Designing a minibinder against hydroxyisourate hydrolase

The target is hydroxyisourate hydrolase from Sporolactobacillus, an enzyme of the uric acid breakdown pathway, and the sequence shown may be just one domain of the protein. The site is a patch of beta strands and adjoining loops, which an 87-residue minibinder covers with two helices.

Target sequence: MGALTTHILDLVNGRPAADVRVDLYEVNDARATFVCSRTTNKDGRMSEPLIHAGKLHSGTYELRFHIGDYFRESVSVKGAHPFLDIIPVRFNVASPLEDYHVPLLVSPYGYQVYRGS

Starting binder: GRAERERRLRAAAAQAQAIADLMAVLNEAAGVTGPPRRVRFEVTDPDAPDLEPVPVVSVVPDEVARKQAVVLGAFLDDMGYRLHRLN

This is the structural model for those sequences.
């Protein structure tokens, strides 16, 4: 099913990260071209894929997670501008017929990115 | 085969353990305190029920354990596995 999806988990609050803006870019010849923008729901997921099945192409993509706005509204980041603002994640799609699930585990000062199933 | 599925289950559990350990550090830095307790989870593969569950163990306050259960559960679900809290 070659779809592109994400899921955001807040490590400090122990919950999915809702209302996080995520932008997707396709990267060609060092140039990033905007593809779409989505916002996470209460489950930290999106109601539709960033790229629907059958629309994914081999190439380089970049996700941009607007996590600073999320943490600014969170009680975990008291009285200060958030350290992390926008988290860029650039990755390659070599097999576009496979699904690409790219979740984000995030805290105010660090994050982990991985490919899920 | 069975050996490969067992290897993948163990790898997922190891990653869950690393995430649990990170959450413990982050919550301590965020000021979450309380008497630490040994908290045990098991990771299973619902598509291969004959594989032995793999443990994930934490020594954390109960509030952190509850947070770990939510995050680890969601992470493992994304990976195709199931988390159970034993105590």
């Amino acid at each position: 099913m070659g779809a592109l999806t994400t899921h955001i988990l807040d490590l400090v609050n122990g919950r999915p990260a809702a209302d996080v803006r995520v932008d997707l870019y396709e990267v060609n010849d060092a140039r990033a071209t905007f593809v779409c923008s989505r916002t996470t729901n209460k489950d930290g997921r999106m109601s539709e894929p960033l790229i629907h099945a059958g629309k994914l192409h081999s190439g380089t993509y970049e996700l941009r997670f607007h996590i600073g706005d999320y943490f600014r509204e969170s009680v975990s980041v008291k009285g200060a501008h958030p350290f992390l603002d926008i988290i860029p994640v650039r990755f390659n799609v070599a097999s576009p017929l496979e699904d690409y699930h790219v979740p984000l585990l995030v805290s105010p000062y660090g994050y982990q990115v991985y490919r899920g199933s | 085969g069975r050996a490969e599925r067992e290897r993948r289950l163990r790898a997922a559990a190891a990653q869950a353990q690393a995430i649990a350990d990170l959450m413990a550090v982050l919550n301590e830095a965020a000021g979450v305190t309380g008497p630490p307790r040994r908290v045990r989870f098991e990771v299973t593969d619902p598509d291969a029920p004959d594989l032995e569950p793999v443990p994930v163990v934490s020594v954390v306050p109960d509030e952190v354990a509850r947070k770990q259960a939510v995050v680890l559960g969601a992470f493992l679900d994304d990976m195709g596995y199931r988390l159970h809290r034993l105590n």

All structures and outcomes here are computed, with each effect inferred from the predicted interface and none measured.

At the start, the binder's first helix lays Ile19 against the target's Leu105, and Leu22, Met23 and Leu26 against the target's Leu11. Its second helix runs from the target's Val12, Asn13 and Gly14, past Leu9, to a polar area formed by His7, Arg45, His101 and the chain's C-terminal end. Every substitution is made in the binder, and each round is compared with the reference, meaning the best design so far.

Round 1. Alanine 30, which sits in the first helix and only grazes the target's Val12, goes to arginine. The prediction is that this leaves the binder holding the target about as tightly as before. Arg30 does pack against Val12, as the long aliphatic stem of an arginine can, but the added contact brings no clear benefit. The starting design remains the reference.

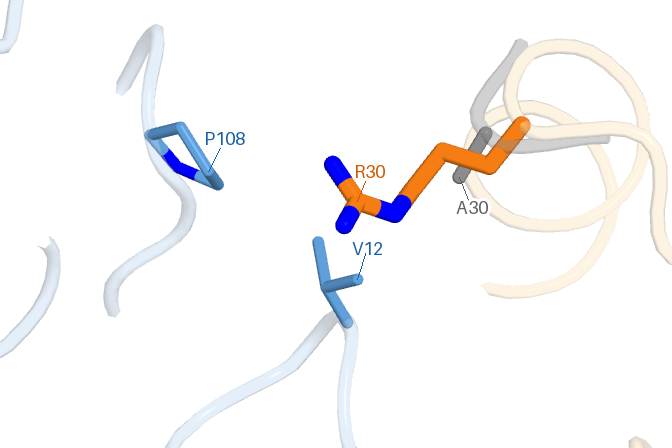
Alanine 30 to arginine beside the target's Val12 and Pro108, with the old side chain in gray, the new one in orange and target residues in blue. In every panel, a dashed line is a polar contact in that particular model; the text counts only contacts that most of the models share.

Round 2. Tyrosine 81 to phenylalanine removes a hydroxyl from a loop residue that has no consistent contact with the target. For this binder, the substitution is predicted to hinder binding severely, and the complex can no longer be modelled with confidence. The interface contacts do not explain this, though the hydroxyl might support the binder's own structure. Tyr81 stays.

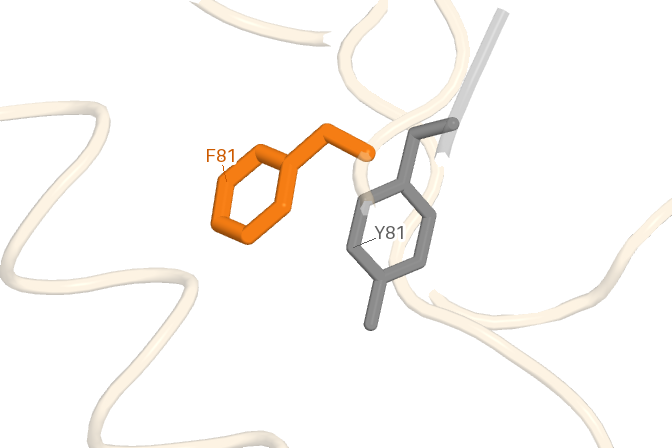
Tyrosine 81 to phenylalanine, with no target residue near enough to draw.

Round 3. Three substitutions come together: leucine 26 to isoleucine, lysine 67 to tyrosine and valine 71 to isoleucine. Leu26 touches the target's Leu11 and Ser107. In the second helix, Lys67 hydrogen-bonds to the backbone of the target's Val12 and lies along Asn13 and Gly14, while Val71 also rests on Gly14. Predicted affinity is compromised, and the set is dropped.

Ile26 trades the target's Leu11 for Val12, Ile71 spreads onto Leu9, Leu11 and Arg15, and the binder's Asn27 gains a hydrogen bond to the Leu11 backbone. Tyr67 keeps the packing but loses lysine's hydrogen bond. That loss may outweigh the gains, although the three substitutions cannot be separated.

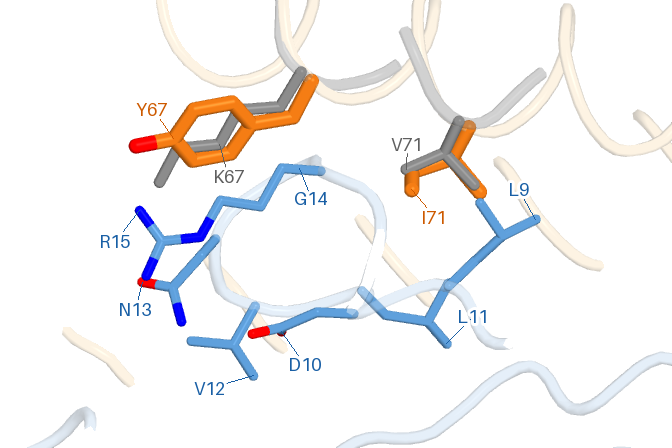
Valine 71 to isoleucine and lysine 67 to tyrosine, against the target stretch from Leu9 to Arg15.

Round 4. Alanine 48, a loop residue with no regular target contact, goes to valine. The binder is expected to hold the target about as tightly as before. Val48 does not engage the target either, and the loop apparently accommodates the extra bulk. The reference is unchanged.

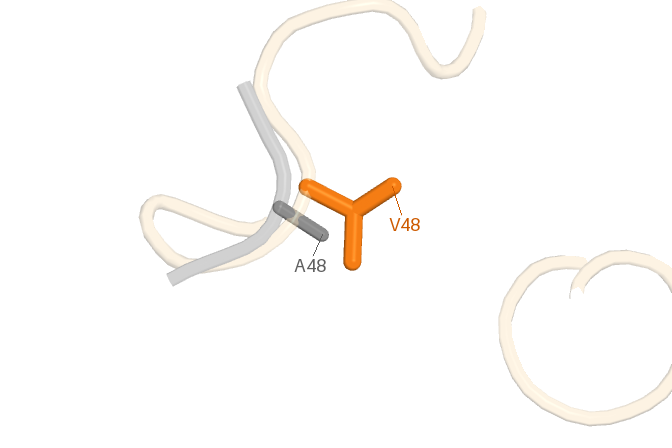
Alanine 48 to valine, with no target residue within drawing range.

Round 5. Arginine 5 to alanine shortens a side chain early in the first helix, where it makes no lasting contact with the target. Here the substitution is computed to hinder binding greatly, leaving no reliable placement of the binder. No lost target contact accounts for it, and a role for the arginine within the binder is only a guess. Arg5 is retained.

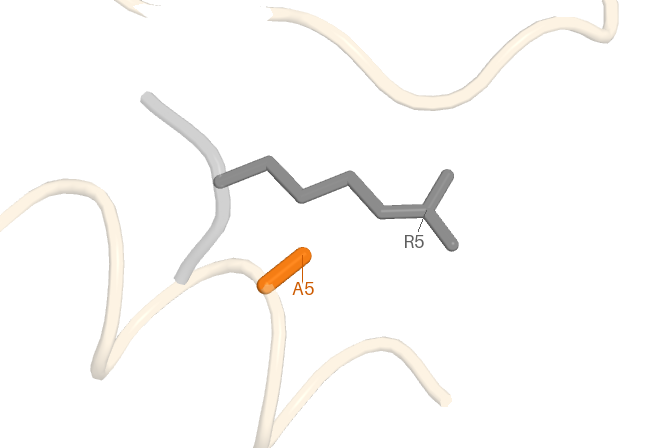
Arginine 5 to alanine, with no target residue close enough to show.

Round 6. This round takes alanine 30 to isoleucine, valine 70 to serine and methionine 79 to phenylalanine. Ala30 brushes the target's Val12 and Val70 packs on Gly14. Met79, in the second helix, lies against the target's Tyr114 and Gly116, and its backbone hydrogen-bonds to Ser117. The expected affinity is badly compromised, with no trustworthy complex to inspect. Serine offers less nonpolar surface than valine, and a rigid ring may not fit where a flexible methionine does, but any of the three could be responsible. None is kept.

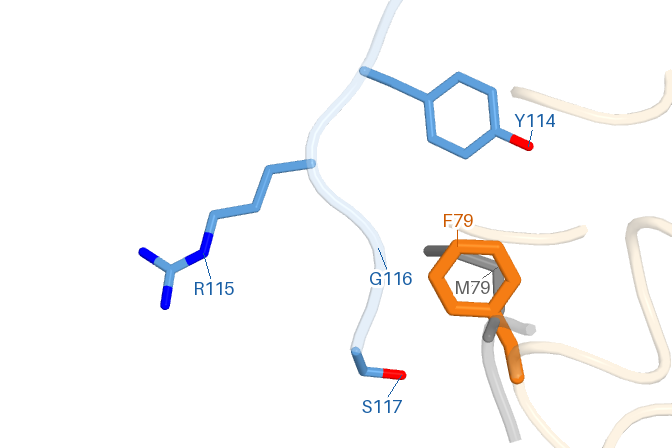
Methionine 79 to phenylalanine near the target's Tyr114, Arg115, Gly116 and Ser117.

Round 7. Valine 70, which covers the target's Gly14 from the second helix, goes to alanine. In the prediction, this leaves the binder holding the target less tightly. Ala70 hardly reaches Gly14. Glycine has no side chain to meet a partner halfway, so the binder probably has to supply the bulk for this contact. Val70 stays.

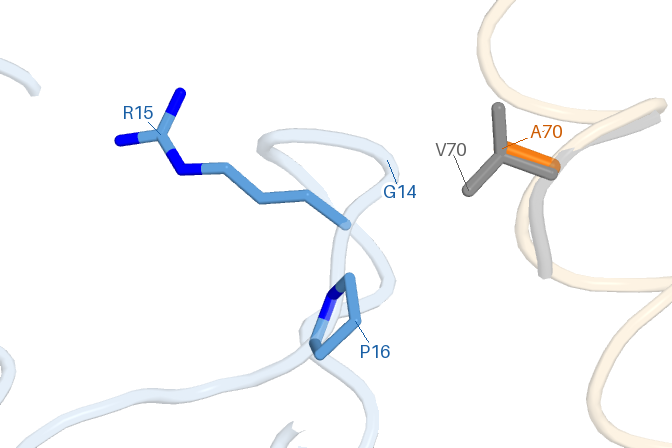
Valine 70 to alanine opposite the target's Gly14, Arg15 and Pro16.

Round 8. The substitutions are glutamine 15 to isoleucine, leucine 22 to tyrosine and lysine 67 to asparagine. In the first helix, Gln15 skims the target's Tyr114 and Leu22 packs on Leu11, while Lys67 has its hydrogen bond to the Val12 backbone. For this binder, the combination is predicted to hinder binding sharply, and it is discarded.

Ile15 makes no steady contact, whereas Tyr22 keeps the target's Leu11 and adds a hydrogen bond to Ser107. Asn67 touches only Gly14. Asparagine can donate a hydrogen bond but may be too short to make this one, which is a plausible though unisolated cause.

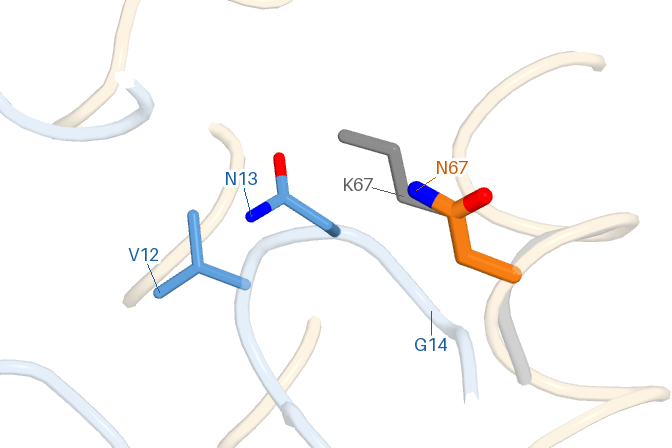
Lysine 67 to asparagine beside the target's Val12, Asn13 and Gly14.

Round 9. Aspartate 78 to glutamate lengthens an acidic side chain in the second helix. Asp78 forms a salt bridge with the target's Arg45, hydrogen-bonds to His7, packs on His7 and His101, and bonds through its backbone to Ser117. Modelled affinity is essentially unaltered.

Glu78 keeps the salt bridge and the His7 bond and adds a hydrogen bond to His101, while the binder's Asn27 bonds to the target's Leu11 backbone. However, both Glu78 and Met79 lose their links to the target's Ser117, and Met79 comes off Tyr114. Gains and losses seem to cancel, so the reference keeps aspartate.

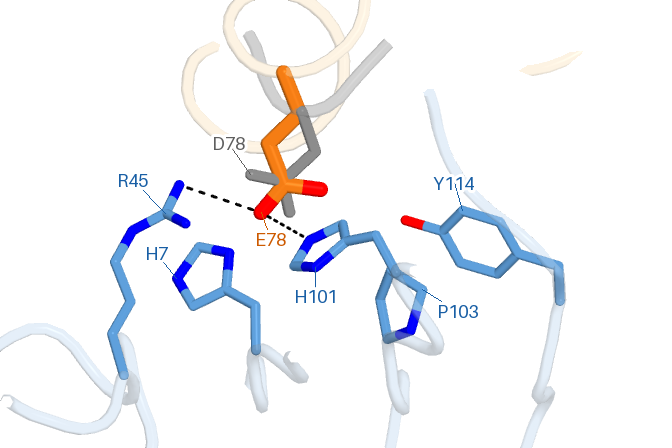
Aspartate 78 to glutamate among the target's His7, Arg45, His101, Pro103 and Tyr114.

Round 10. Valine 71, resting on the target's Gly14, goes to phenylalanine. The binder is predicted to hold the target far less tightly, and no dependable bound arrangement emerges. The helix passes close to the target's backbone here, so an aromatic ring is likely too large. The substitution is not adopted.

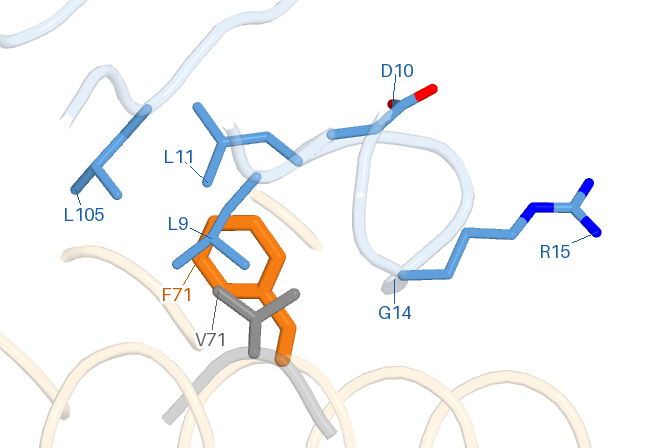
Valine 71 to phenylalanine near the target's Leu9, Leu11, Gly14 and Leu105.

Round 11. Asparagine 27 to valine is combined with lysine 67 to valine and valine 70 to tyrosine. Asn27, in the first helix, lightly touches the target's Leu11 and Val12. Lys67 bonds to the Val12 backbone, and both it and Val70 lie over Gly14. The set is expected to hinder binding heavily, and the binder's position becomes uncertain. A valine side chain cannot replace lysine's hydrogen bond, and tyrosine may crowd Gly14, but their shares of the loss are unknown. The reference stands.

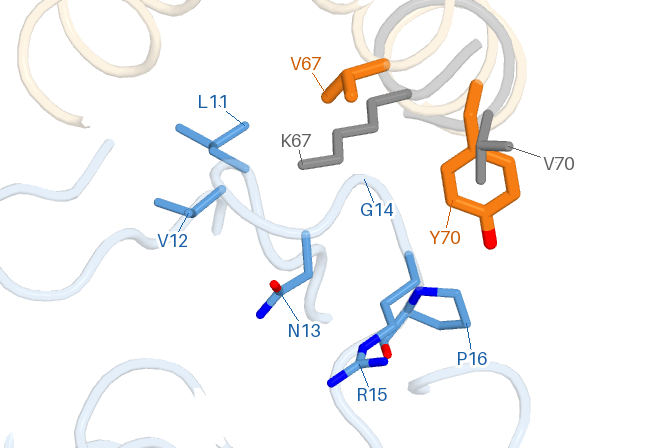
Valine 70 to tyrosine and lysine 67 to valine, along the target stretch from Leu11 to Pro16.

Round 12. Alanine 74 to glycine removes a methyl group in the second helix that packs on the target's Leu9. Predicted affinity is improved, and this design becomes the reference. Gly74 only brushes the target's His7 and Leu9, and the binder's Leu26 loses Ser107.

Less contact is an unusual route to a gain, particularly since glycine tends to destabilize helices. The missing methyl may let the helix settle differently: in the new reference, Val71 also reaches the target's Leu11, and Asp78 hydrogen-bonds to His101 and touches Pro103.

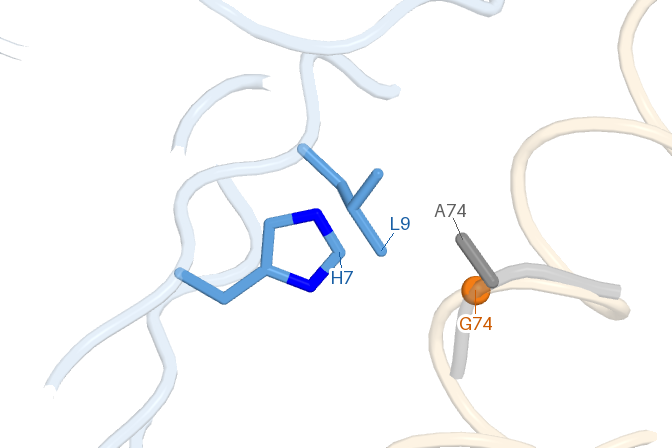
Alanine 74 to glycine facing the target's His7 and Leu9.

Round 13. Lysine 67 goes to leucine, this time with no other change. The lysine still bonds to the backbone of the target's Val12 and packs along Asn13 and Gly14. The computed result is a binder that holds the target much less tightly. Leu67 touches only Gly14, and in the first helix Met23 loses the target's Leu11 and Leu26 loses Val12. This suggests that lysine's reach and terminal amine help position both helices on the loop, which fits the earlier rounds that replaced it. Lys67 stays.

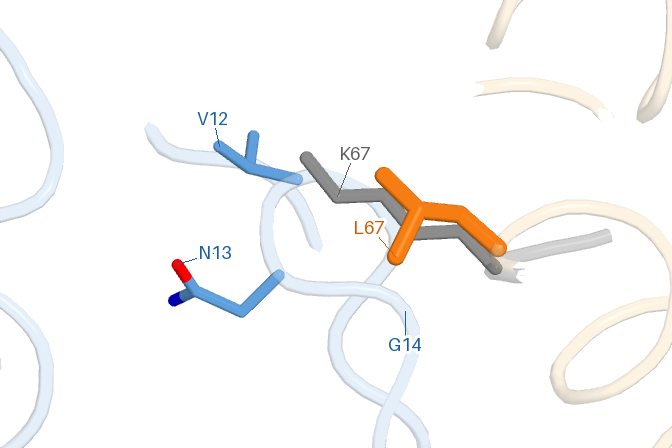
Lysine 67 to leucine beside the target's Val12, Asn13 and Gly14.

Round 14. Valine 71, now in contact with the target's Leu11 as well as Gly14, goes to serine. For this binder, the substitution is predicted to hinder binding drastically, and no convincing complex forms. Serine is probably too small and polar for this spot. Taken with the phenylalanine result, that points to a need for a compact hydrophobic side chain, and Val71 is retained.

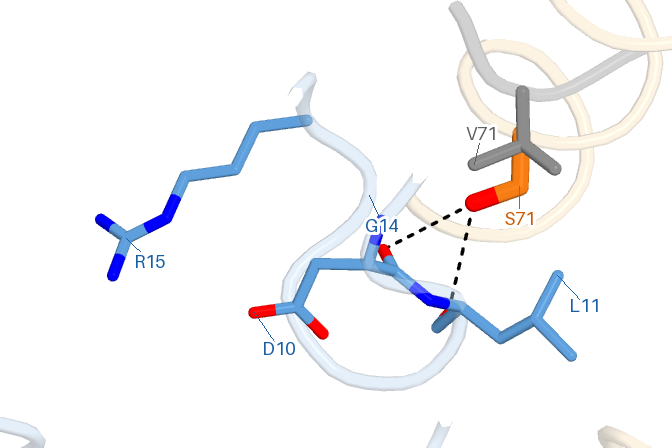
Valine 71 to serine near the target's Asp10, Leu11, Gly14 and Arg15.

Round 15. Methionine 23 goes to isoleucine, leucine 26 to tyrosine and aspartate 78 to threonine. Met23 packs on the target's Leu11 and Leu26 on Val12, while Asp78 bonds to His7, His101 and Ser117 and pairs with Arg45. Expected affinity is severely compromised, so none of these is carried forward.

Ile23 keeps the target's Leu11, and Tyr26 spreads across Leu11, Ser107, Tyr109 and Gly110. The binder's Asn27, Ala29 and Lys67 also gain contacts. Thr78 finds a hydrogen bond to the target's Tyr114 but gives up the salt bridge and the hydrogen bonds to both histidines. Since glutamate was tolerated, the missing carboxylate is a reasonable suspect, though it is not tested alone.

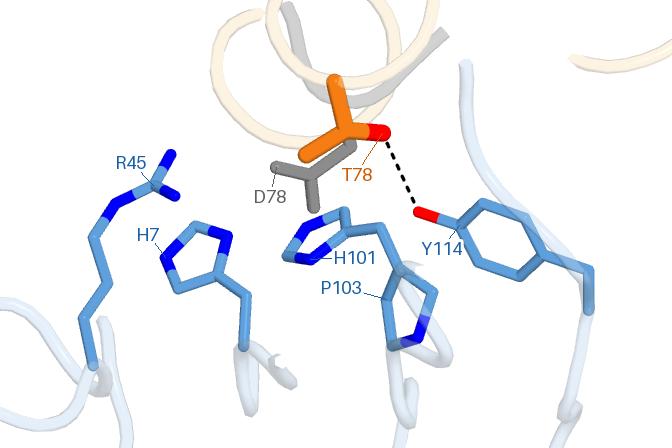
Aspartate 78 to threonine among the target's His7, Arg45, His101, Pro103 and Tyr114.

Round 16. Leucine 22 to glutamine comes with alanine 30 to arginine and valine 56 to isoleucine. In the current reference, Leu22 only grazes the target's Leu11, and neither Ala30 nor Val56, in the binder's second strand, has a consistent target contact. Together they are predicted to leave the binder holding the target more tightly, and all three enter the reference.

Gln22 hydrogen-bonds to the target's Gln112, Arg30 packs on Val12, and Ile56 stays out of contact. Exchanging a marginal hydrophobic contact for a matched polar one is an appealing explanation. Still, no substitution can take the credit alone, and Arg30 was neutral by itself in the starting design.

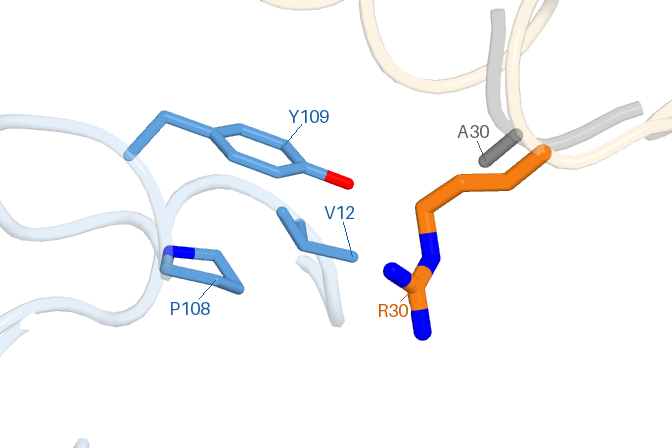
Alanine 30 to arginine near the target's Val12, Pro108 and Tyr109.

Round 17. The second helix receives lysine 67 to proline, phenylalanine 75 to tryptophan and aspartate 77 to leucine. Lys67 holds the target's Val12 backbone, Phe75 packs on Leu105 and Tyr114, and Asp77 now forms a salt bridge with Arg45. This combination is computed to hinder binding substantially, and it is set aside.

Trp75 keeps the same partners, but Leu77 loses the salt bridge, Pro67 touches only the target's Gly14, and Val70 lifts off that glycine. New hydrogen bonds from the binder's Gln15 to the target's Tyr114, and from Arg30 to the Val12 backbone, do not compensate. The lost polar links are likely contributors, and proline may also distort the helix.

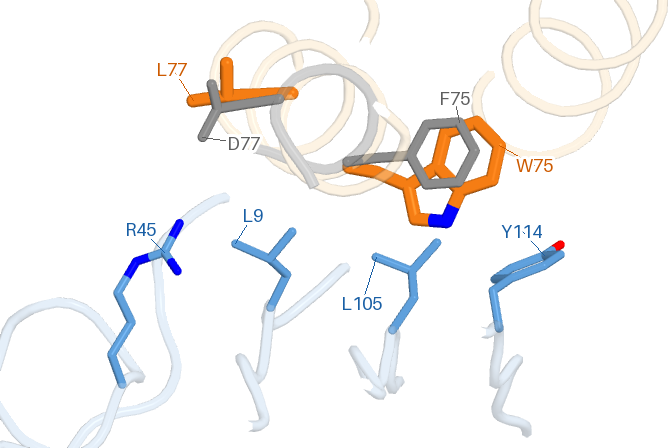
Phenylalanine 75 to tryptophan and aspartate 77 to leucine, with the target's Leu9, Arg45, Leu105 and Tyr114.

Round 18. Arginine 30 goes to lysine, lysine 67 to histidine and phenylalanine 75 to glutamate. Arg30 lies on the target's Val12, Lys67 bonds to that residue's backbone, and Phe75 sits against Leu105 and Tyr114. Predicted affinity is greatly compromised, and the complex cannot be placed reliably. Glutamate would put a charge on a largely nonpolar surface, and histidine lacks lysine's reach, though the effects are confounded. The reference is unchanged.

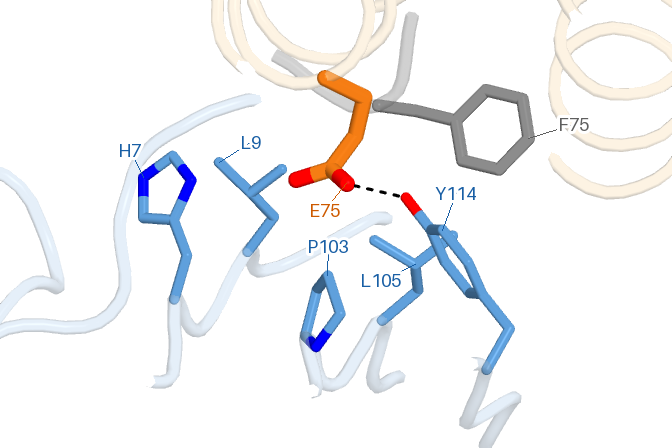
Phenylalanine 75 to glutamate near the target's His7, Leu9, Pro103, Leu105 and Tyr114.

The best design overall is the one from round 16, carrying leucine 22 to glutamine, alanine 30 to arginine, valine 56 to isoleucine and alanine 74 to glycine. It is predicted to bind far better than the starting design, and its interface is modelled with confidence.

Final binder: GRAERERRLRAAAAQAQAIADQMAVLNEARGVTGPPRRVRFEVTDPDAPDLEPVPIVSVVPDEVARKQAVVLGGFLDDMGYRLHRLN

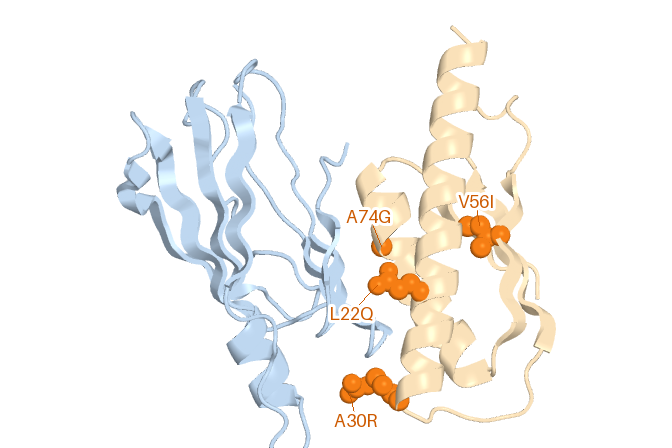
The whole final complex, with the target in pale blue, the binder in pale orange and the side chains that differ from the start as orange spheres.

For this target, the predictions favor a second helix with polar anchors at either end and a close fit between them. At one end, binder position 67 wants a long hydrogen-bond donor, lysine, to reach the target's Val12 backbone. At the other, position 78 suits a carboxylate facing the target's His7, Arg45 and His101, with Asp77 also engaging Arg45. Between them, the target's Gly14 favors compact valines at binder positions 70 and 71, and position 74 does better as glycine than as alanine. The binder's Phe75 and Met79 cover the target's Tyr114, with Phe75 also on Leu105, although neither was varied alone.

In the first helix, the favored design keeps hydrophobic Ile19 and Met23 on the target's Leu105 and Leu11. It adds Gln22 opposite the target's Gln112 and Arg30 over Val12, a pair supported only as part of a combined change.

The predictions argue against replacing Lys67, shrinking Val70, or making position 71 aromatic or small and polar. Less directly, they argue against removing the acids or putting a charge at 75. The binder's Arg5 and Tyr81 are also best preserved, despite making no steady target contact, and extra packing is not in itself a sign of a better design.